Mutations in a minibinder against a Rhodococcus PucR-type protein

The starting design is a 71-residue minibinder that lays its second strand along a strand of the target, a PucR C-terminal helix-turn-helix domain-containing protein from Rhodococcus. All structures and binding effects are computed rather than measured.

Target sequence: MPEFADVSVVVGELGSGVDGFRRSHMEARAVERIVRLRADQPHITCAHEDVALEVLLLADPDAAAGFTSRLLGPLADDDARTADLRSTLIRYLDMDHSLAKVAAAEHISKNTVTYRVHKALSLCEHPPGASTTNLRAALRVHEWLRDGTTSRPDA

Starting design: MKLKVLEIFVVTFTDKKTGKEKFLHIYLIGADKKEAKKNLKKVLKKAKKFIKKIAKKKGLSGLELIYFLFS

Co-folded model of the target and the binder:
């Protein structure tokens, strides 16, 4: 990529009136703050409505990194196989735990989806039947931080 | 390396259903303002394409770009 394409574009949400104008500004600023965590990714185009959860979770990046490290354990490892496991798991959680939907979306067999989901849950030692809310949040935070930095947890 | 806010824009739209004006804040972020200015046309084209996509999704019309320089 030519270096002259190294500009990110971040956007607040639509607002009306004085309060809406100010909120849109604050939202764009909040997205700008978390985009800075991804210094290696200078061409990001990002709208607050798509990353509102990440904005909240990354209000304290060190706490967020600790949270993801504790929840994901070895599932956070930086290699291609583990990245595939995380990707399949987050889709599984987002698609109502439907093996068929995930298999279709990723263009892999249902047997492969089953293997990856079970392996991923085993790696992070997720208790059977436990709520997946925190796990899903940790996966989103991890993907945000991994795409933008190679840095390890700091605290 | 060090990212900073290069430009801040405000874009206005008209909501097709209500006729009301809406505002959208846009930040351009980069490492070097001089390098970004060399490619300003390309950067603005990228931003405008993205903004048009948002406008279409939300049923908005009347795209008007307003420059604001905050720094």
């Amino acid at each position: 990529m030519p270096e002259f394409a190294d500009v990110s574009v971040v956007v607040g949400e639509l607002g009306s009136g004085v309060d809406g104008f100010r909120r849109s500004h604050m939202e764009a600023r909040a997205v700008e703050r978390i985009v800075r965590l991804r210094a290696d990714q200078p061409h990001i185009t990002c709208a607050h409505e798509d990353v509102a959860l990440e904005v909240l979770l990354l209000a304290d990046p060190d706490a967020a990194a600790g949270f993801t490290s504790r929840l994901l354990g070895p599932l956070a490892d930086d290699d291609a196989r583990t990245a595939d496991l995380r990707s399949t798991l987050i889709r599984y959680l987002d698609m109502d735990h439907s093996l068929a939907k995930v298999a279709a979306a990723e263009h892999i067999s249902k047997n492969t989806v089953t293997y990856r989901v079970h392996k991923a849950l085993s790696l992070c030692e997720h208790p059977p039947g436990a709520s997946t809310t925190n796990l899903r949040a940790a996966l989103r935070v991890h993907e945000w931080l991994r795409d933008g930095t190679t840095s390890r947890p700091d605290a | 390396m060090k990212l900073k806010v290069l430009e801040i824009f405000v874009v206005t739209f008209t909501d097709k259903k209500t006729g009301k004006e809406k505002f959208l804040h846009i930040y351009l972020i980069g490492a070097d303002k001089k390098e970004a200015k060399k490619n300003l046309k390309k950067v603005l084209k990228k931003a405008k394409k993205f903004i048009k996509k948002i406008a279409k999704k939300k049923g908005l019309s009347g795209l008007e770009l307003i420059y604001f320089l905050f720094s």

The backbones of binder F23, H25, Y27 and I29 hydrogen bond with those of target G15, G12, V10 and S8, respectively, while their side chains face the target's helical stretch from F21 to V35. The binder's first helix covers target V7, V9 and V11. Each step mutates the best binder so far, called the template.

In step 1, the K22V/I29V variant is predicted to bind about as well as the template. Both sites lie on the second strand. Residue 22 shifts from target L14 to G15 and S16, while the shorter V29 keeps its backbone bond but loses target V10 and V35. The two effects may be small or may cancel, and neither mutation is kept.

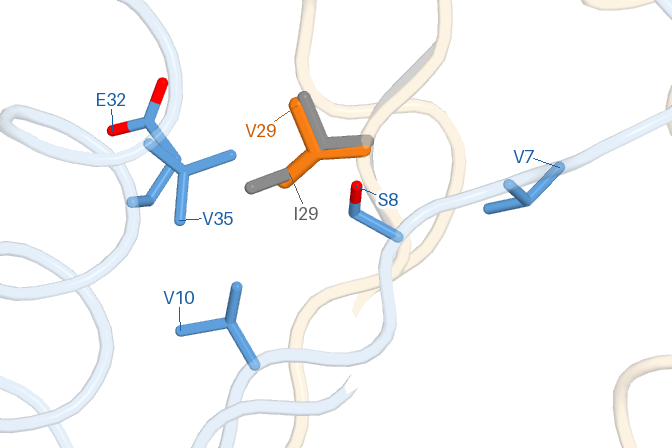
I29V beside target S8, V10, E32 and V35, with the old side chain gray, the new one orange and target residues blue. In every panel, a dashed line is a polar contact in that particular model; the text counts only contacts that most of the models share.

In step 2, K22Y/G30A is expected to bind better than the template, and replaces it. Y22 rests on target S16 instead of L14, and A30 adds a methyl group against target V7, where glycine only grazed D6. Binder K57 also gains a salt bridge with target E49. Both new residues suit a strand better than the old ones, which may help, but their contributions cannot be separated.

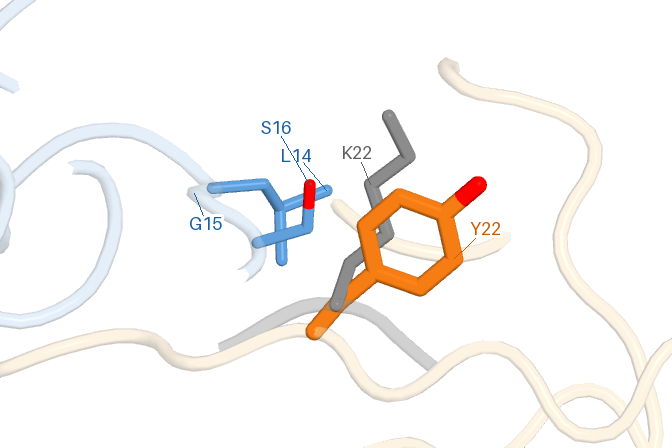
K22Y with target L14, G15 and S16.

Swapped into the template in step 3, F23Y/E35K leaves predicted binding about the same. Y23 reproduces the backbone bond to target G15 and the contact with F21, so its hydroxyl appears to add little. K35, on the first helix, only brushes target D6 and forms no salt bridge. The pair is dropped.

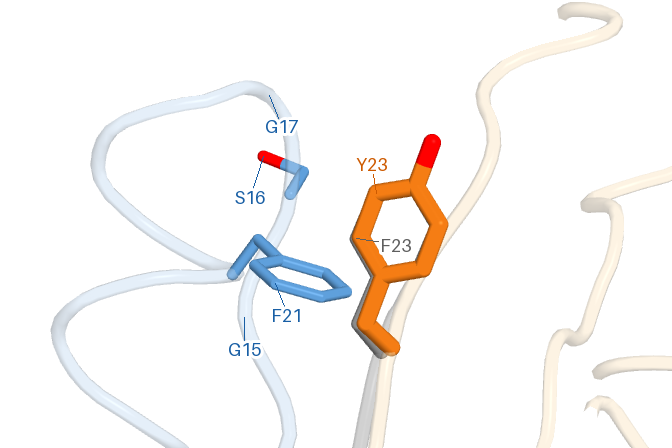
F23Y with target G15, G17 and F21.

The N39R variant of step 4 is expected to bind less strongly and is discarded. N39, on the first helix, lies against target F4. A long, charged arginine may fit poorly there, but the variant cannot be placed reliably on the target, so the cause is uncertain.

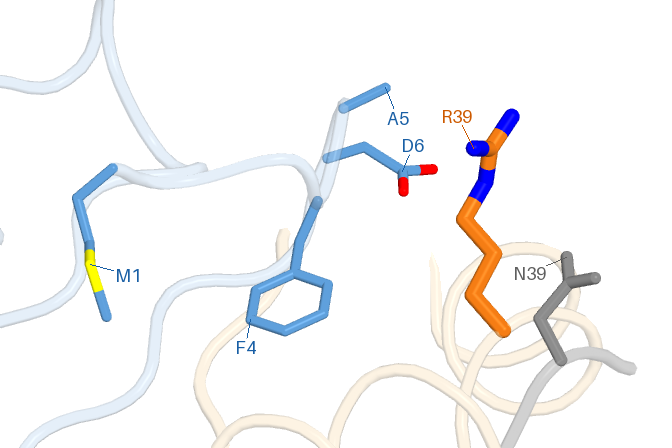
N39R with target M1, F4, A5 and D6.

According to the prediction, the F23Y/L28K variant of step 5 binds worse than the template, which stands. No dependable binding arrangement emerges. Since F23Y is tolerated in step 3, suspicion falls on L28K, which puts a charge where leucine meets the nonpolar target V9, although it is not tested alone.

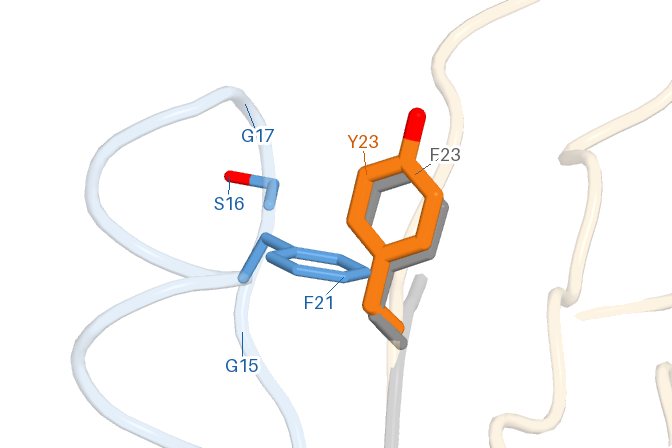
F23Y near target G15, S16, G17 and F21.

Relative to the template, I29L in step 6 is predicted to bind better, and it is adopted. L29 keeps the backbone bond to target S8 and the contact with E32, and touches V35 in place of V10. The two side chains are the same size, so the gain plausibly comes from shape, with leucine branching farther from the backbone.

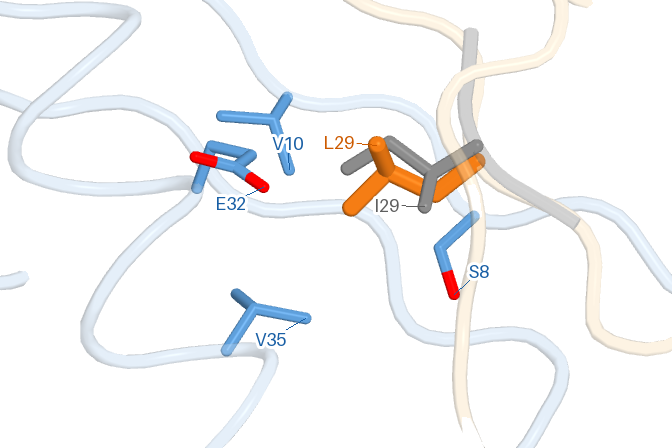
I29L with target S8, V10, E32 and V35.

Introduced in step 7, L29V impairs modelled binding. Valine still pairs with the backbone of target S8 but loses E32 and V35, suggesting that it is too short to reach the target helix well. L29 stays.

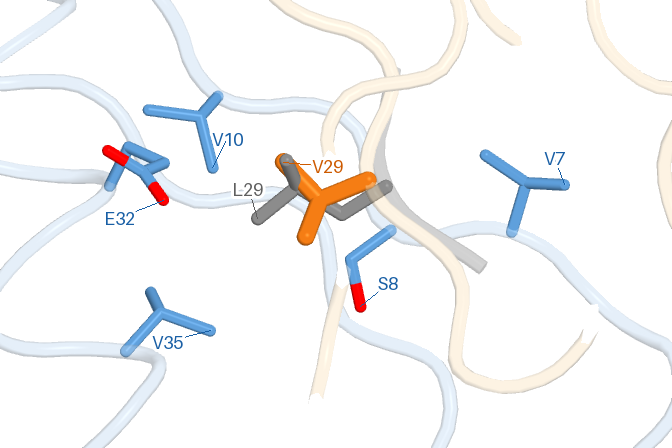
L29V with target S8, E32 and V35.

The L3Y/A31E variant of step 8 is predicted to bind more strongly and becomes the template. Both sites are in binder loops. Y3 retains the backbone hydrogen bond to target R36, lies against S8, R36 and H43, and adds hydrogen bonds to S8 and H43. E31 also meets target H43, whereas alanine only skimmed D6. A ring tipped with a hydroxyl seems suited to this polar patch, though the gain belongs to the pair.

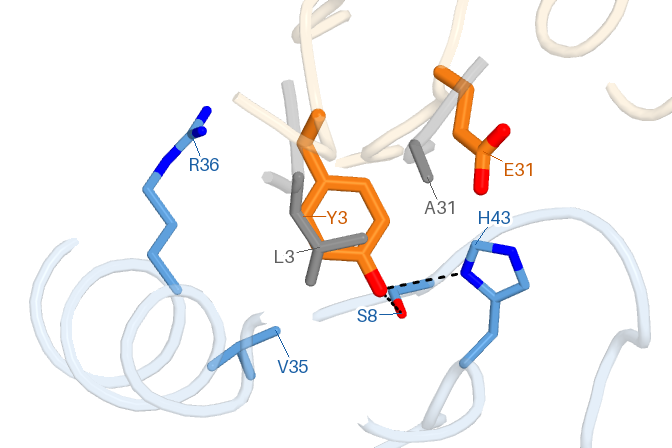
L3Y/A31E with target S8, V35, R36 and H43.

In step 9, the prediction is that F13E/F50Y binds much like the template. On the first strand, E13 gives up the contact with target L14. On the first helix, Y50 moves from target M1 to V11 and hydrogen bonds with E49. Loss and gain may offset each other, and the template is unchanged.

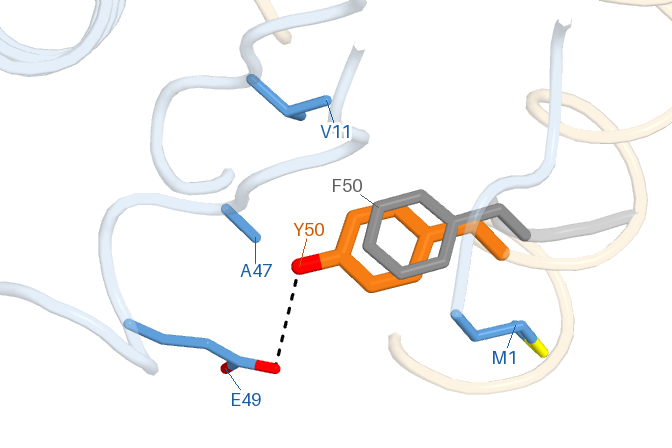
F50Y with target M1, V11 and E49.

Relative to the template, F23R in step 10 is predicted to bind far worse and is rejected. F23 lies against target G17 and F21 near one end of the strand pairing, whereas the variant has no reliable placement. Given that tyrosine is tolerated in step 3, this site appears to need an aromatic ring that a flexible, charged side chain cannot replace.

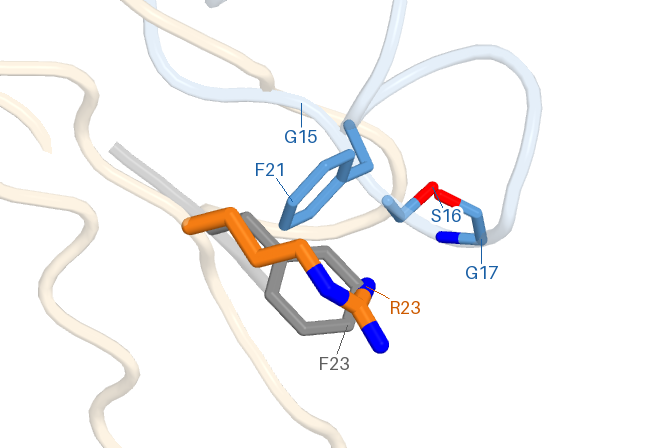
F23R laid onto the earlier design's pose, with target G15, G17 and F21.

Placed in the template in step 11, A47I makes little difference to computed binding and is not kept. Alanine at this helix position touches target M1, while the larger isoleucine finds no stable partner. That contact with the target's terminus probably matters little.

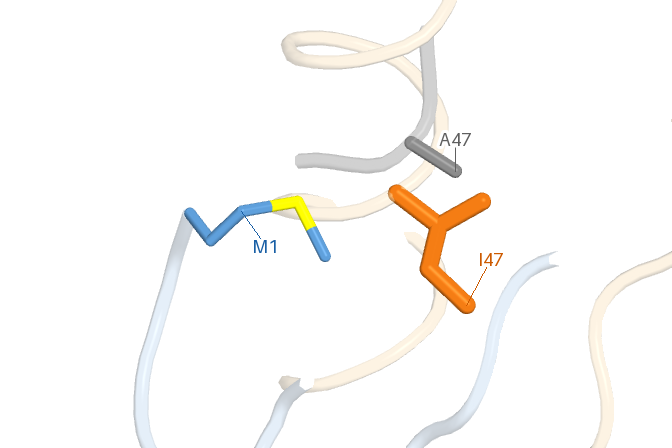
A47I with target M1.

Step 12 repeats L29V on the current template, and the variant is expected to bind far less strongly. Here L29 touches target S8, V10, E32 and R36, while valine keeps only E32 and the backbone bond to S8. Binder Y3 also loses its hold on target S8, and binder K2 its bond to target Q41. The larger penalty than in step 7 suggests that leucine now supports this neighboring loop, and it is retained.

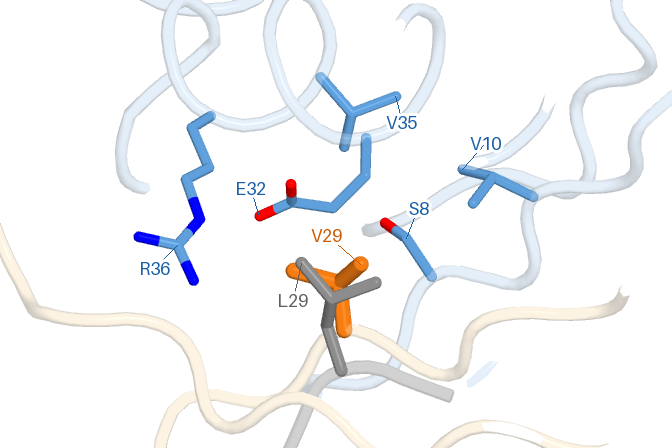
L29V with target S8, V10, E32 and R36.

According to the prediction, the V43L variant of step 13 binds worse than the template. V43, on the first helix, sits against target F4 and V9, whereas leucine touches V7 instead. Binder H25 also loses a hydrogen bond to target S24, and binder L29 its contact with target R36. The extra bulk may nudge the binder out of position, and V43 stays.

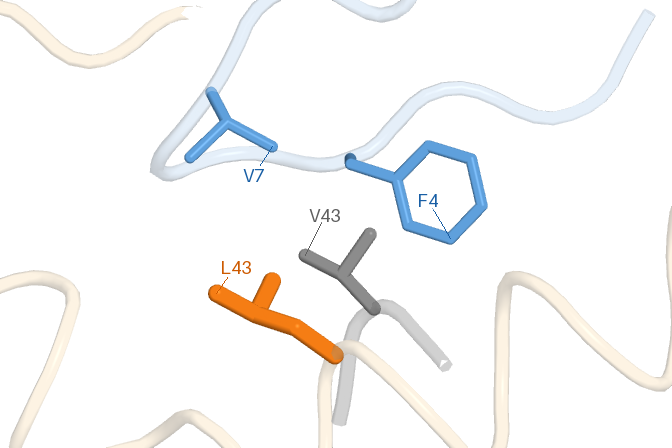
V43L with target F4 and V7, the old binder laid onto the new pose.

Compared with the template, M1S in step 14 is expected to bind better and is carried forward. The binder's terminal methionine has no lasting contact, while serine touches target R36 and hydrogen bonds with it. A small polar residue is plausibly a better partner for this arginine, which binder Y3 already engages.

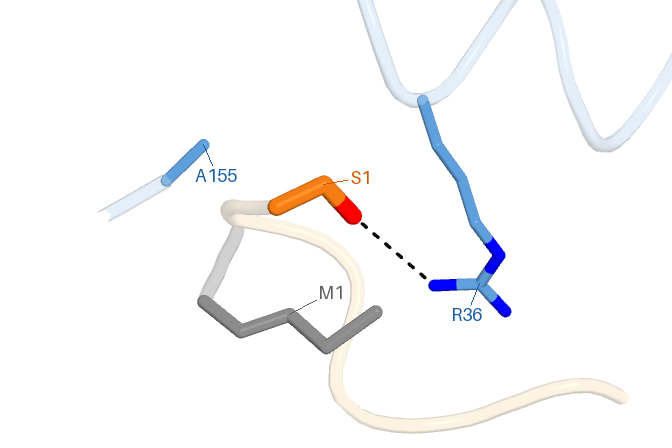
M1S with target R36 and A155.

Swapped into the template in step 15, L29F greatly impairs predicted binding and is dropped. The ring keeps target S8 and V10 and reaches E32 and V35, but loses R36. Hydrogen bonds from binder E31 to target H43 and from binder E21 to target G17 also disappear. Losses at both ends of the strand suggest that phenylalanine is too bulky, despite its added local contacts.

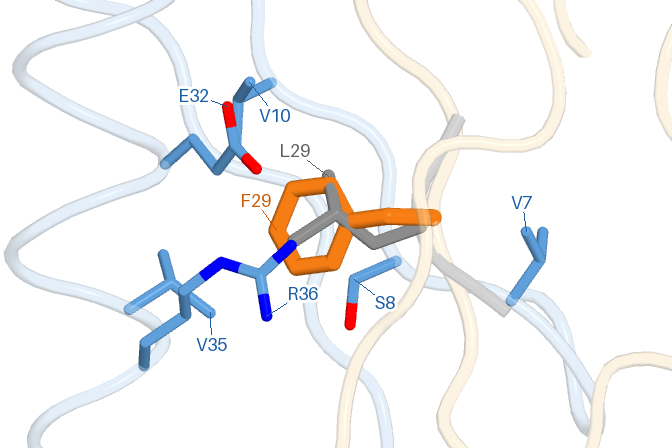
L29F with target S8, V10, E32, V35 and R36.

The Y27M variant of step 16 is predicted to bind about as strongly as the template. Methionine preserves the strand's backbone bond to target V10 and the contacts with A28 and R29. It gives up target E32 and the hydrogen bond to target H25, but gains packing against V10. Nonpolar coverage may be sufficient here. Y27 remains.

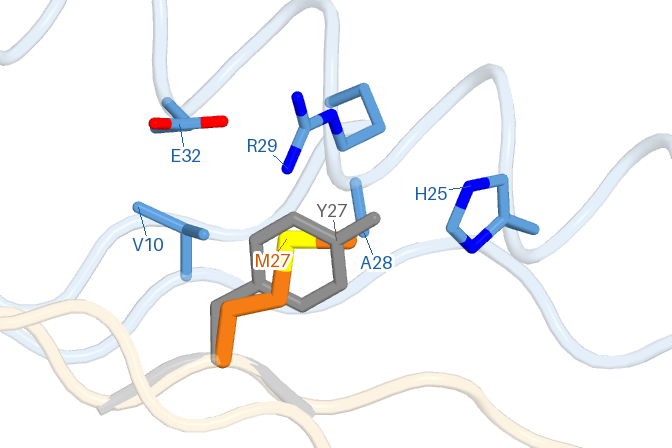
Y27M with target V10, H25, A28, R29 and E32.

In step 17, the K38N variant is computed to bind much as the template does and is not adopted. Asparagine removes a salt bridge between the binder's first helix and target D6 without forming a steady replacement. The bridge seems to contribute little, as is common for charge pairs exposed to water.

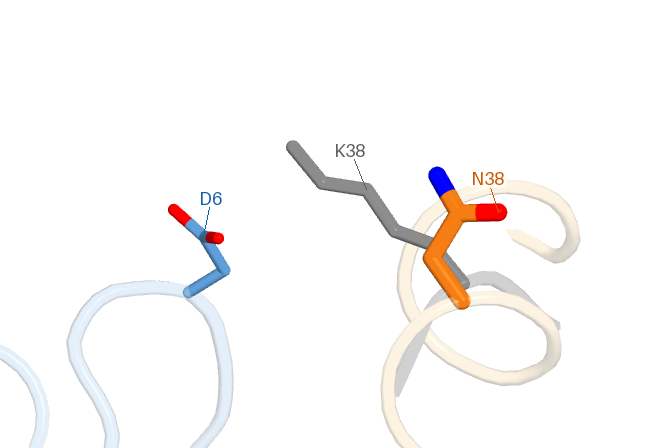
K38N with target D6.

Relative to the template, H25N/I26A in step 18 is predicted to bind far worse and is rejected. In the middle of the second strand, N25 keeps its backbone bonds but loses the contact with target F21 and the side-chain hydrogen bonds to target S24 and H25. Binder residue 26 hardly meets the target in either form, although alanine may destabilize the strand. Either mutation could be responsible.

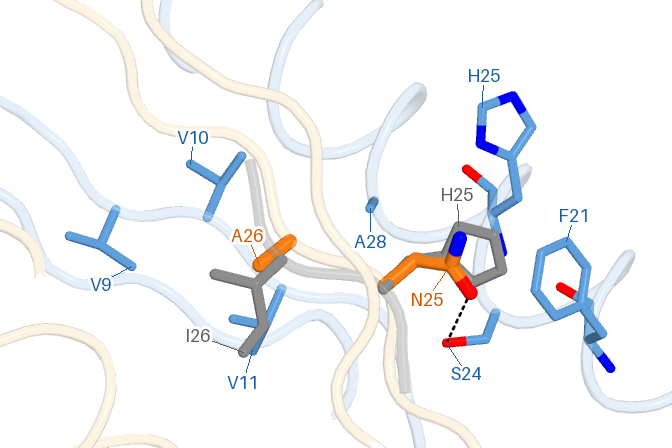
H25N/I26A with target V10, V11, F21, S24 and H25.

The best design is the template from step 14, which carries M1S/L3Y/K22Y/I29L/G30A/A31E. It is predicted to bind far better than the starting design, and its interface is modelled with confidence.

Final design: SKYKVLEIFVVTFTDKKTGKEYFLHIYLLAEDKKEAKKNLKKVLKKAKKFIKKIAKKKGLSGLELIYFLFS

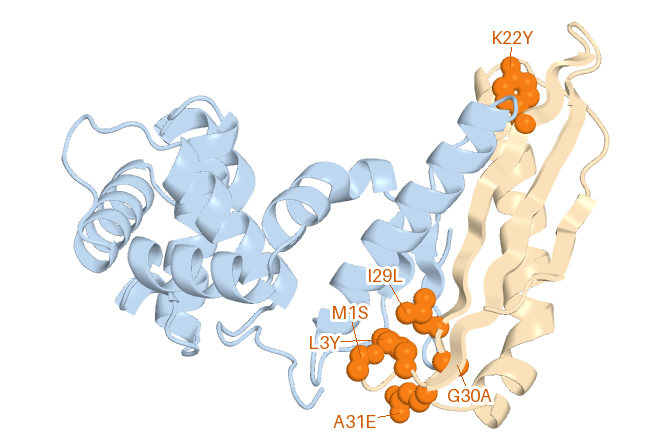
The final complex, with the target pale blue, the binder pale orange and side chains that differ from the start as orange spheres.

The predictions favor a binder strand that pairs with the target from S8 to G17 and presents well-fitted side chains to the adjoining helix. On the binder, this means an aromatic ring at 23, tyrosine or methionine at 27, leucine at 29, and H25 and I26 left intact. Around target S8, R36 and H43, they favor serine at binder position 1 and tyrosine at 3 together with E31. Y22 and A30 also help as a pair. Changes to avoid are a positive charge at 23 or 39 and probably at 28, a smaller or larger side chain at 29, and extra bulk at 43. The substitutions tried at 13, 35, 38, 47 and 50 leave predicted binding about the same.